Biochemist: The target is a C2 domain-containing protein from Mesangiospermae: MENLLGLLRIHVHRGVNLAVRDVRSSDPYVVIKMGKQKLKTRVVKKNINPEWNEDLTLSVADPSLPIKIFVFDKDTFSLDDKMGDAEFEIGSFLEALKMRLEGLPNGTIISRVQPNRQNCLAEESCIIWTDGKAVQNMVLRLRNVESGEVELQLQWIDIPGSRGL

The starting binder is a nanobody, numbered sequentially along its chain: QVQLVESGGGLVQPGGSLRLSCAASGFPLSGYSFIWVRQAPGKGPEWIAYIDRQGQIIRDDSTKGRFTISRDNAKNTLYLQMTSLKPEDTALYYCARISDFGSAFDYRGPGTQVTVSS

This is the structural model for those sequences.
């Protein structure tokens, strides 16, 4: 409790044009790590454009730790093959949340984070006001792989009694 | 009508155990994430544990693993198993549903009192 800022809910929406690891297709799943925390999605069989639509939630005490994303192909007969990786930071998202904006129209863009050589963004990532709070949409280009992107959305959960933002 | 109702509190001696229940009605438990929170008189709220739709658990370290959250989607009920209870655990305990937008609780129960005393 004393160190907790809050919870980060990561909605893992989908993969796009993921690498092929198993005869014309793959059985992809996503692993998310932050510090010692490790979370996994379900496996979507035989689909290189999987729609996971699954929430993975991290506890956040040190917001400066990077969040690492790994994509794997589930293999029945061997170790799971790597399908690329990415990482991102949540500093801009948390700064937008600290502004404590109220009463804005849904869809108002609070901030825009641009792709660059130091991050994994495939396109501009917007932090958007919707239904009383900020969310951030991200498309991440996977590294160490011939193709693939992962689409995510970040949400923040305030926890009673935590330090808060 | 969305409702959460806690039960299972009461007076217990130090070292004892209790299992609290949080019965949900008006919505399927399986669609939501939840927390257990406690509040002692004159103190701010303290979160205990969070559980998501898949059963993934995040716990506050302050209870040192003595409290375990669980869900039974078939019975539409959350649980908090408490062991090795101490006088410091005396508080009102309530469950809360996390909103679809993720920022706050949209519903909470009235709570159940736990009193740990000799």
């Amino acid at each position: 409790m004393e160190n907790l800022l809050g919870l980060l809910r990561i909605h893992v929406h989908r993969g796009v044009n993921l690498a092929v690891r198993d005869v014309r297709s793959s059985d992809p799943y996503v692993v998310i790590k932050m510090g010692k925390q490790k979370l996994k999605t379900r496996v979507v069989k035989k689909n290189i454009n999987p729609e996971w639509n699954e929430d993975l939630t991290l506890s956040v005490a040190d917001p400066s730790l990077p969040i690492k994303i790994f994509v794997f192909d589930k293999d029945t007969f061997s170790l799971d093959d790597k399908m690329g990786d990415a990482e991102f930071e949540i500093g801009s998202f948390l700064e937008a949340l600290k502004m404590r904006l109220e009463g804005l129209p849904n869809g108002t863009i609070i901030s825009r984070v641009q792709p660059n050589r130091q991050n994994c963004l495939a396109e501009e990532s917007c932090i958007i006001w919707t239904d009383g709070k900020a969310v951030q949409n991200m498309v991440l280009r996977l590294r160490n792989v011939e193709s693939g992107e992962v689409e995510l959305q970040l949400q923040w959960i305030d926890i009673p009694g935590s330090r808060g933002l | 009508q969305v409702q959460l109702v806690e039960s299972g509190g009461g007076l217990v001696q130090p070292g004892g155990s209790l299992r609290l229940s949080c019965a949900a009605s008006g919505f399927p438990l399986s669609g939501y994430s939840f927390i257990w929170v406690r509040q002692a008189p004159g103190k701010g709220p303290e979160w205990i544990a969070y559980i998501d739709r898949q059963g993934q658990i995040i716990r506050d370290d302050s209870t040192k693993g003595r409290f375990t959250i669980s869900r039974d989607n078939a019975k539409n009920t959350l649980y908090l198993q408490m062991t090795s209870l101490k006088p410091e655990d005396t508080a009102l305990y309530y469950c809360a549903r996390i909103s679809d937008f993720g920022s706050a609780f949209d519903y909470r129960g009235p709570g159940t009192q736990v009193t740990v005393s000799s």

Structural biologist: All the structures and binding effects we discuss are predicted by computer, not measured in a laboratory.

Biochemist: The first step changes binder aspartate 100 to glutamine and serine 103 to tyrosine. Asp100 grazes target Arg9 and Gln155, and Ser103 rests against target Lys133. Is binding tightened or loosened?

Structural biologist: Seemingly neither, in the prediction. Tyr103 spreads over target Lys133, Val135, Gln155 and Trp156, while Gln100 only brushes Arg9. Extra contact alone appears insufficient, so the starting design remains the running best.

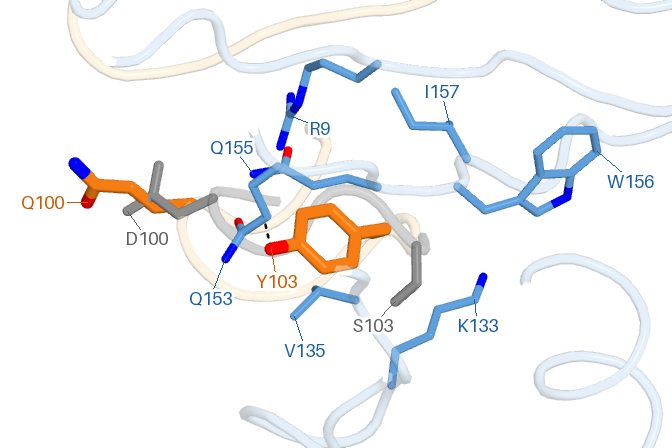
Aspartate 100 to glutamine and serine 103 to tyrosine, with old side chains gray, new ones orange and target residues, including Arg9, Lys133 and Trp156, blue. Here and below, any dashes link polar atoms that lie close in one sampled model; some don't hold up in repeat predictions, and the text doesn't count them.

Biochemist: Assess whether changing glycine 102 to threonine and serine 103 to asparagine damages binding. Both sit in CDR3, where Gly102 skims target Arg9, Lys133 and Gln155 through Ile157.

Structural biologist: It doesn't; predicted binding is stable. Asn103 hydrogen-bonds to target Arg9 and Gln155, and binder Asp100 gains a salt bridge to Arg9. These contacts bring no evident benefit, and the pair is set aside.

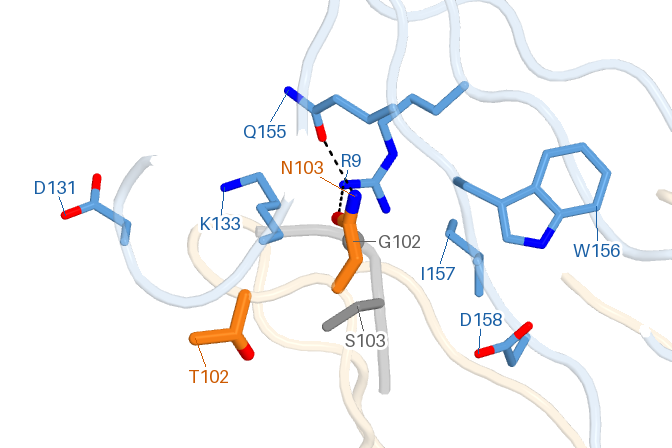
Glycine 102 to threonine and serine 103 to asparagine, near target Arg9, Lys133 and Gln155.

Biochemist: Binder Tyr50 lies against target Leu7, Thr57 and Ile157, and binder Phe101 against Asp131 and Lys133. Does changing tyrosine 50 to isoleucine and phenylalanine 101 to tyrosine undermine the running best?

Structural biologist: Yes, severely, according to the prediction. No reliable binding arrangement emerges. Isoleucine may cover that largely hydrophobic patch less well than a ring, but neither change is isolated.

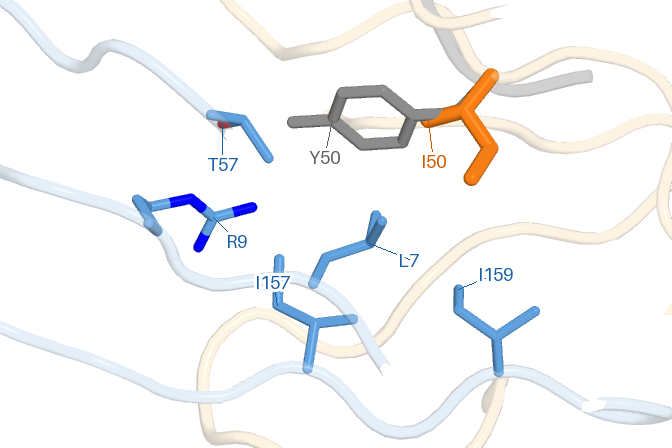
Tyrosine 50 to isoleucine, near target Leu7, Thr57 and Ile157.

Biochemist: Binder Ser99 just reaches target Arg9. With serine 99 to isoleucine and glycine 102 to threonine, is binding tightened or loosened?

Structural biologist: Greatly loosened, by the look of the prediction, which cannot place the binder with confidence. Thr102 is tolerated alongside Asn103, so I suspect the bulkier Ile99, or the combination, distorts CDR3.

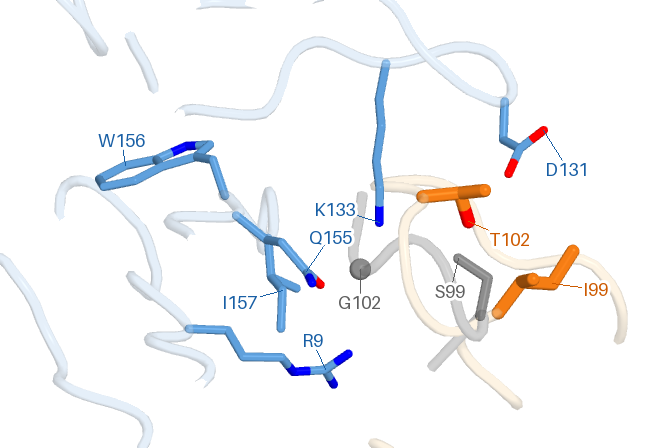
Serine 99 to isoleucine and glycine 102 to threonine, near target Arg9, Lys133 and Ile157.

Biochemist: Binder Phe105 leans on target Pro160. Assess whether phenylalanine 105 to alanine damages binding.

Structural biologist: It doesn't; modelled binding holds steady. Both this position and binder Pro45 lose their packing against Pro160, so the ring seems dispensable in this design. Without a gain, the change is left behind.

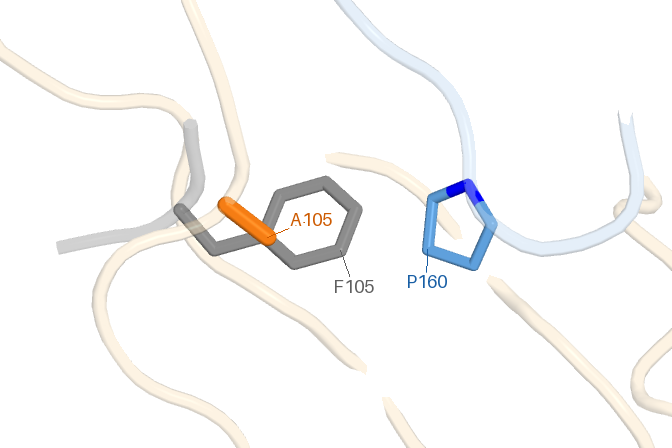
Phenylalanine 105 to alanine, beside target Pro160.

Biochemist: In CDR1, Ser33 lightly touches target Arg9. Does serine 33 to glycine, with phenylalanine 105 to isoleucine, undermine the running best?

Structural biologist: No, it is predicted to keep pace, without replacing it. Gly33 makes no lasting contact, while Ile105 still meets target Pro160, plausibly because one hydrophobic side chain stands in for another.

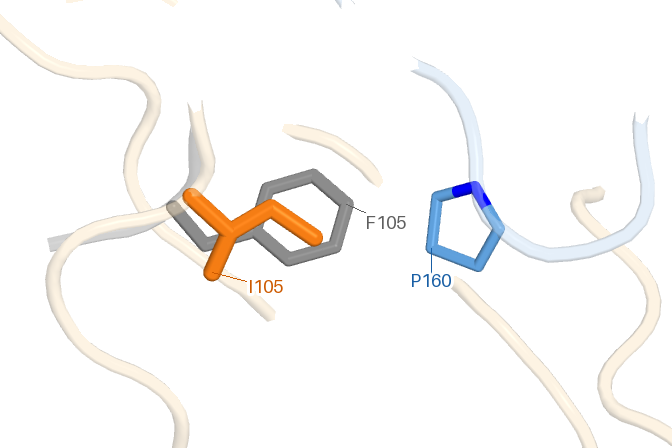
Phenylalanine 105 to isoleucine, beside target Pro160.

Biochemist: Binder Ala104 has no consistent partner on the target. With alanine 104 to lysine, is binding tightened or loosened?

Structural biologist: Seemingly neither, as computed. Lysine finds no partner either, and binder Ser103 loses its packing against target Lys133. We stay with the starting design.

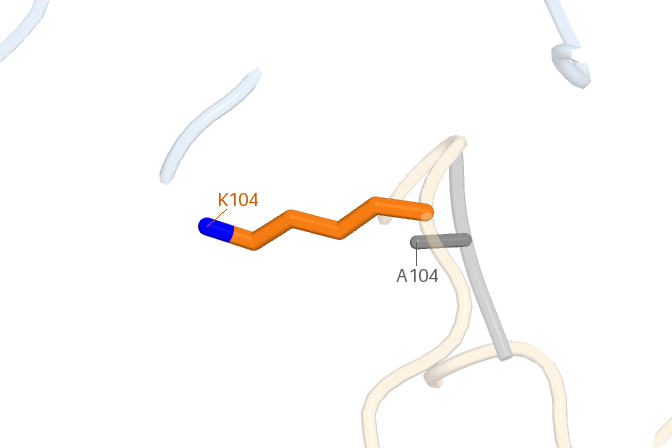
Alanine 104 to lysine, with no target residue close enough to draw.

Biochemist: In CDR2, Arg53 forms a salt bridge with target Asp55. Assess whether arginine 53 to serine, with glycine 102 to threonine, damages binding.

Structural biologist: It does; predicted binding suffers, and the binder's placement becomes uncertain. Losing the charge pair is a reasonable explanation, although Thr102 may contribute.

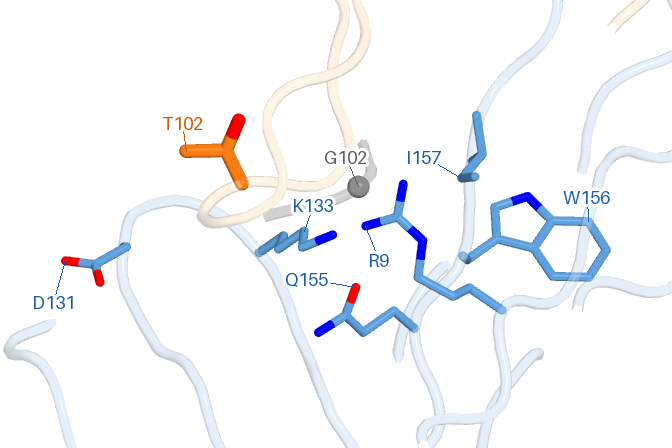
Glycine 102 to threonine, with the variant overlaid on the earlier design's pose, near target Arg9, Lys133 and Trp156.

Biochemist: Back to the binder serines beside target Arg9 and Lys133. Does changing serine 33 to alanine and serine 103 to asparagine undermine the running best?

Structural biologist: No, it keeps pace in the prediction. Asn103 makes a backbone hydrogen bond with target Trp156, and binder Asp100 bonds through its backbone to target Arg9. Such bonds may merely replace bonds to water. Neither change is kept.

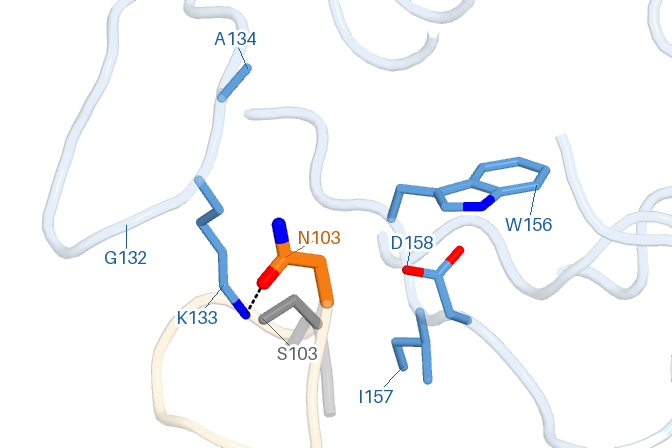
Serine 103 to asparagine, near target Lys133 and Trp156.

Biochemist: In CDR3, Ile98 makes glancing contact with target Arg9 and Ile157. With isoleucine 98 to leucine, is binding tightened or loosened?

Structural biologist: Tightened, by the look of the prediction, making this the running best. Leu98 settles against target Ile157, and binder Phe105 now reaches Ile157 and Ile159, though binder Tyr50 loses target Thr57. Moving the side chain's branch outward probably improves the hydrophobic fit.

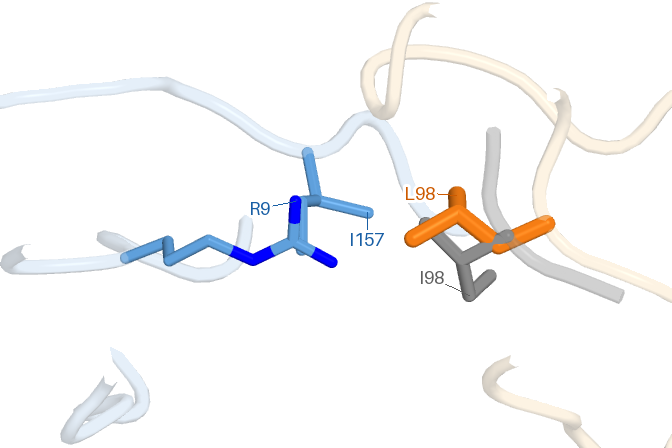
Isoleucine 98 to leucine, near target Arg9 and Ile157.

Biochemist: With Leu98 in place, assess whether alanine 104 to lysine damages binding. That binder alanine still lacks a steady contact.

Structural biologist: It doesn't; predicted binding improves, and Lys104 is kept. It only grazes target Asp158, so contacts explain little, though attraction between opposite charges may help. The same change is neutral without Leu98, so its value appears to depend on context.

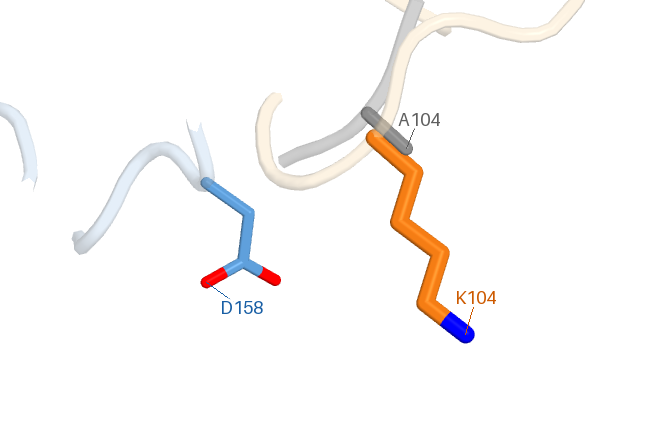
Alanine 104 to lysine, near target Asp158.

Biochemist: Binder Gly102 now skims target Arg9, Trp156 and Ile157, while binder Ser103 touches Lys133 and bonds backbone to backbone with Asp158. Does changing glycine 102 to threonine and serine 103 to asparagine undermine this running best?

Structural biologist: No, it builds on it, with a large predicted gain, and both are carried forward. Asn103 hydrogen-bonds to target Arg9 and Gln155 and nestles against Lys133 and Ile157, while Thr102 makes only faint contact. Binder Asp100 gains a salt bridge to target Arg9, and binder Tyr50 loses Ile157. Similar bonds bring no gain in the starting design, so perhaps Leu98 and Lys104 help seat the loop.

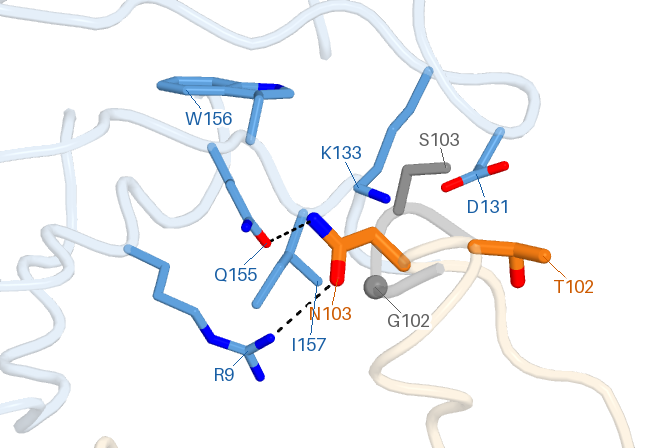
Glycine 102 to threonine and serine 103 to asparagine, near target Arg9, Gln155 and Ile157.

Biochemist: Binder Gln54 brushes target Asp55. Binder Phe101 rests on target Asp131 and bonds through its backbone to Lys133. With glutamine 54 to glycine and phenylalanine 101 to threonine, is binding tightened or loosened?

Structural biologist: Tightened, the prediction suggests, and both join the running best. Thr101 preserves those contacts without a ring, and Gly54 has no steady partner. Target Arg9 trades bonds with binder Asp100 and Asn103 for a hydrogen bond with Ser33 and a salt bridge with Asp52. Glycine may let CDR2 adjust, but I can't credit either change alone.

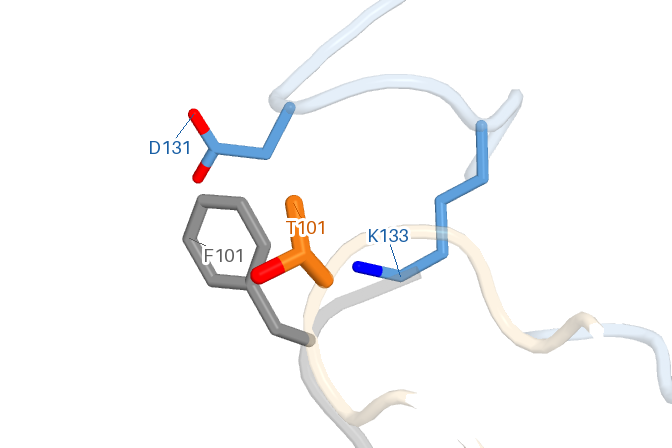
Phenylalanine 101 to threonine, near target Asp131 and Lys133.

Biochemist: Binder Arg53 pairs with target Asp55 but also presses against the like-charged Arg9. Assess whether arginine 53 to serine, with glycine 54 to lysine, damages binding.

Structural biologist: It does; computed binding suffers, so both are dropped. Ser53 loses hold of the target, Lys54 scarcely reaches target Glu54 and Asp55, and binder Asp52 loses its bridge to Arg9. A neighbouring lysine apparently cannot replace the arginine, and losing glycine may also cost something.

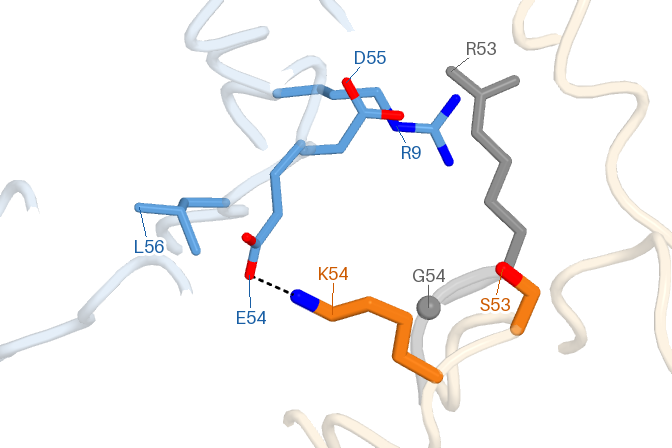
Arginine 53 to serine and glycine 54 to lysine, near target Arg9, Glu54 and Asp55.

Biochemist: Binder Gln56 lies against target Leu39 and Thr57 and hydrogen-bonds to the Thr57 backbone. Does glutamine 56 to glutamate undermine the running best?

Structural biologist: Yes, it is predicted to undermine it, so glutamine stays. Glu56 makes the same contacts, which leaves the result unexplained. A negative charge beside target Leu39 and near Asp55 may be unfavorable.

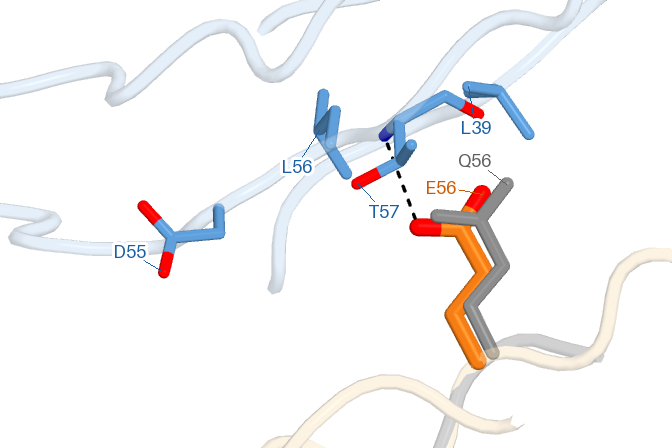
Glutamine 56 to glutamate, near target Leu39, Asp55 and Thr57.

Biochemist: Which design comes out best overall?

Structural biologist: The one carrying Gly54, Leu98, Thr101, Thr102, Asn103 and Lys104. It has a confidently modelled interface and is predicted to bind far better than the start: QVQLVESGGGLVQPGGSLRLSCAASGFPLSGYSFIWVRQAPGKGPEWIAYIDRGGQIIRDDSTKGRFTISRDNAKNTLYLQMTSLKPEDTALYYCARLSDTTNKFDYRGPGTQVTVSS

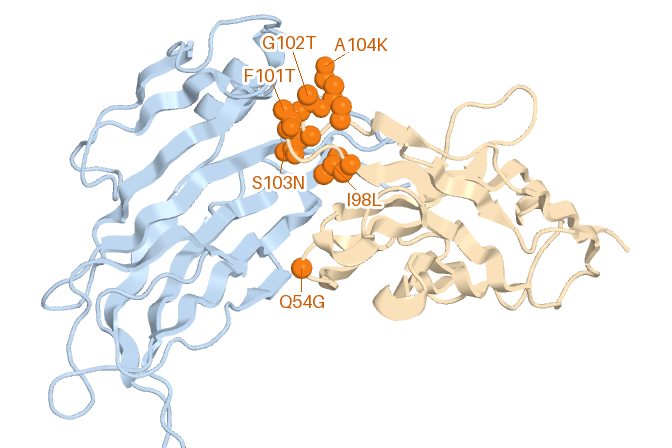
The whole final complex, with the target pale blue, the binder pale orange and side chains that differ from the start as orange spheres.

Biochemist: What does this target want from a binder?

Structural biologist: The predictions favor hydrophobic cover over target Ile157, Ile159 and Pro160, supplied by binder Leu98, Phe105 and framework residues including Val37 and Trp47. Leucine does better than isoleucine at 98, whereas 105 tolerates smaller side chains in the starting design.

In CDR3, they favor Lys104 once Leu98 is present, then Thr102 with Asn103. In the final model, Asn103 hydrogen-bonds to target Gln155 and the Trp156 backbone, and Lys104 forms a salt bridge with target Glu102. Binder Thr101, favored together with Gly54, holds target Lys133 through its own backbone.

In CDR2, they favor keeping Tyr50 against target Leu7, positive Arg53 opposite target Asp55, and neutral Gln56 beside target Thr57. Binder Ser33, Tyr50 and Asp52 offer polar partners to target Arg9.

They disfavor glutamate at binder position 56, and designs with serine at 53 or isoleucine at 50 or 99, although those last changes appear only in pairs.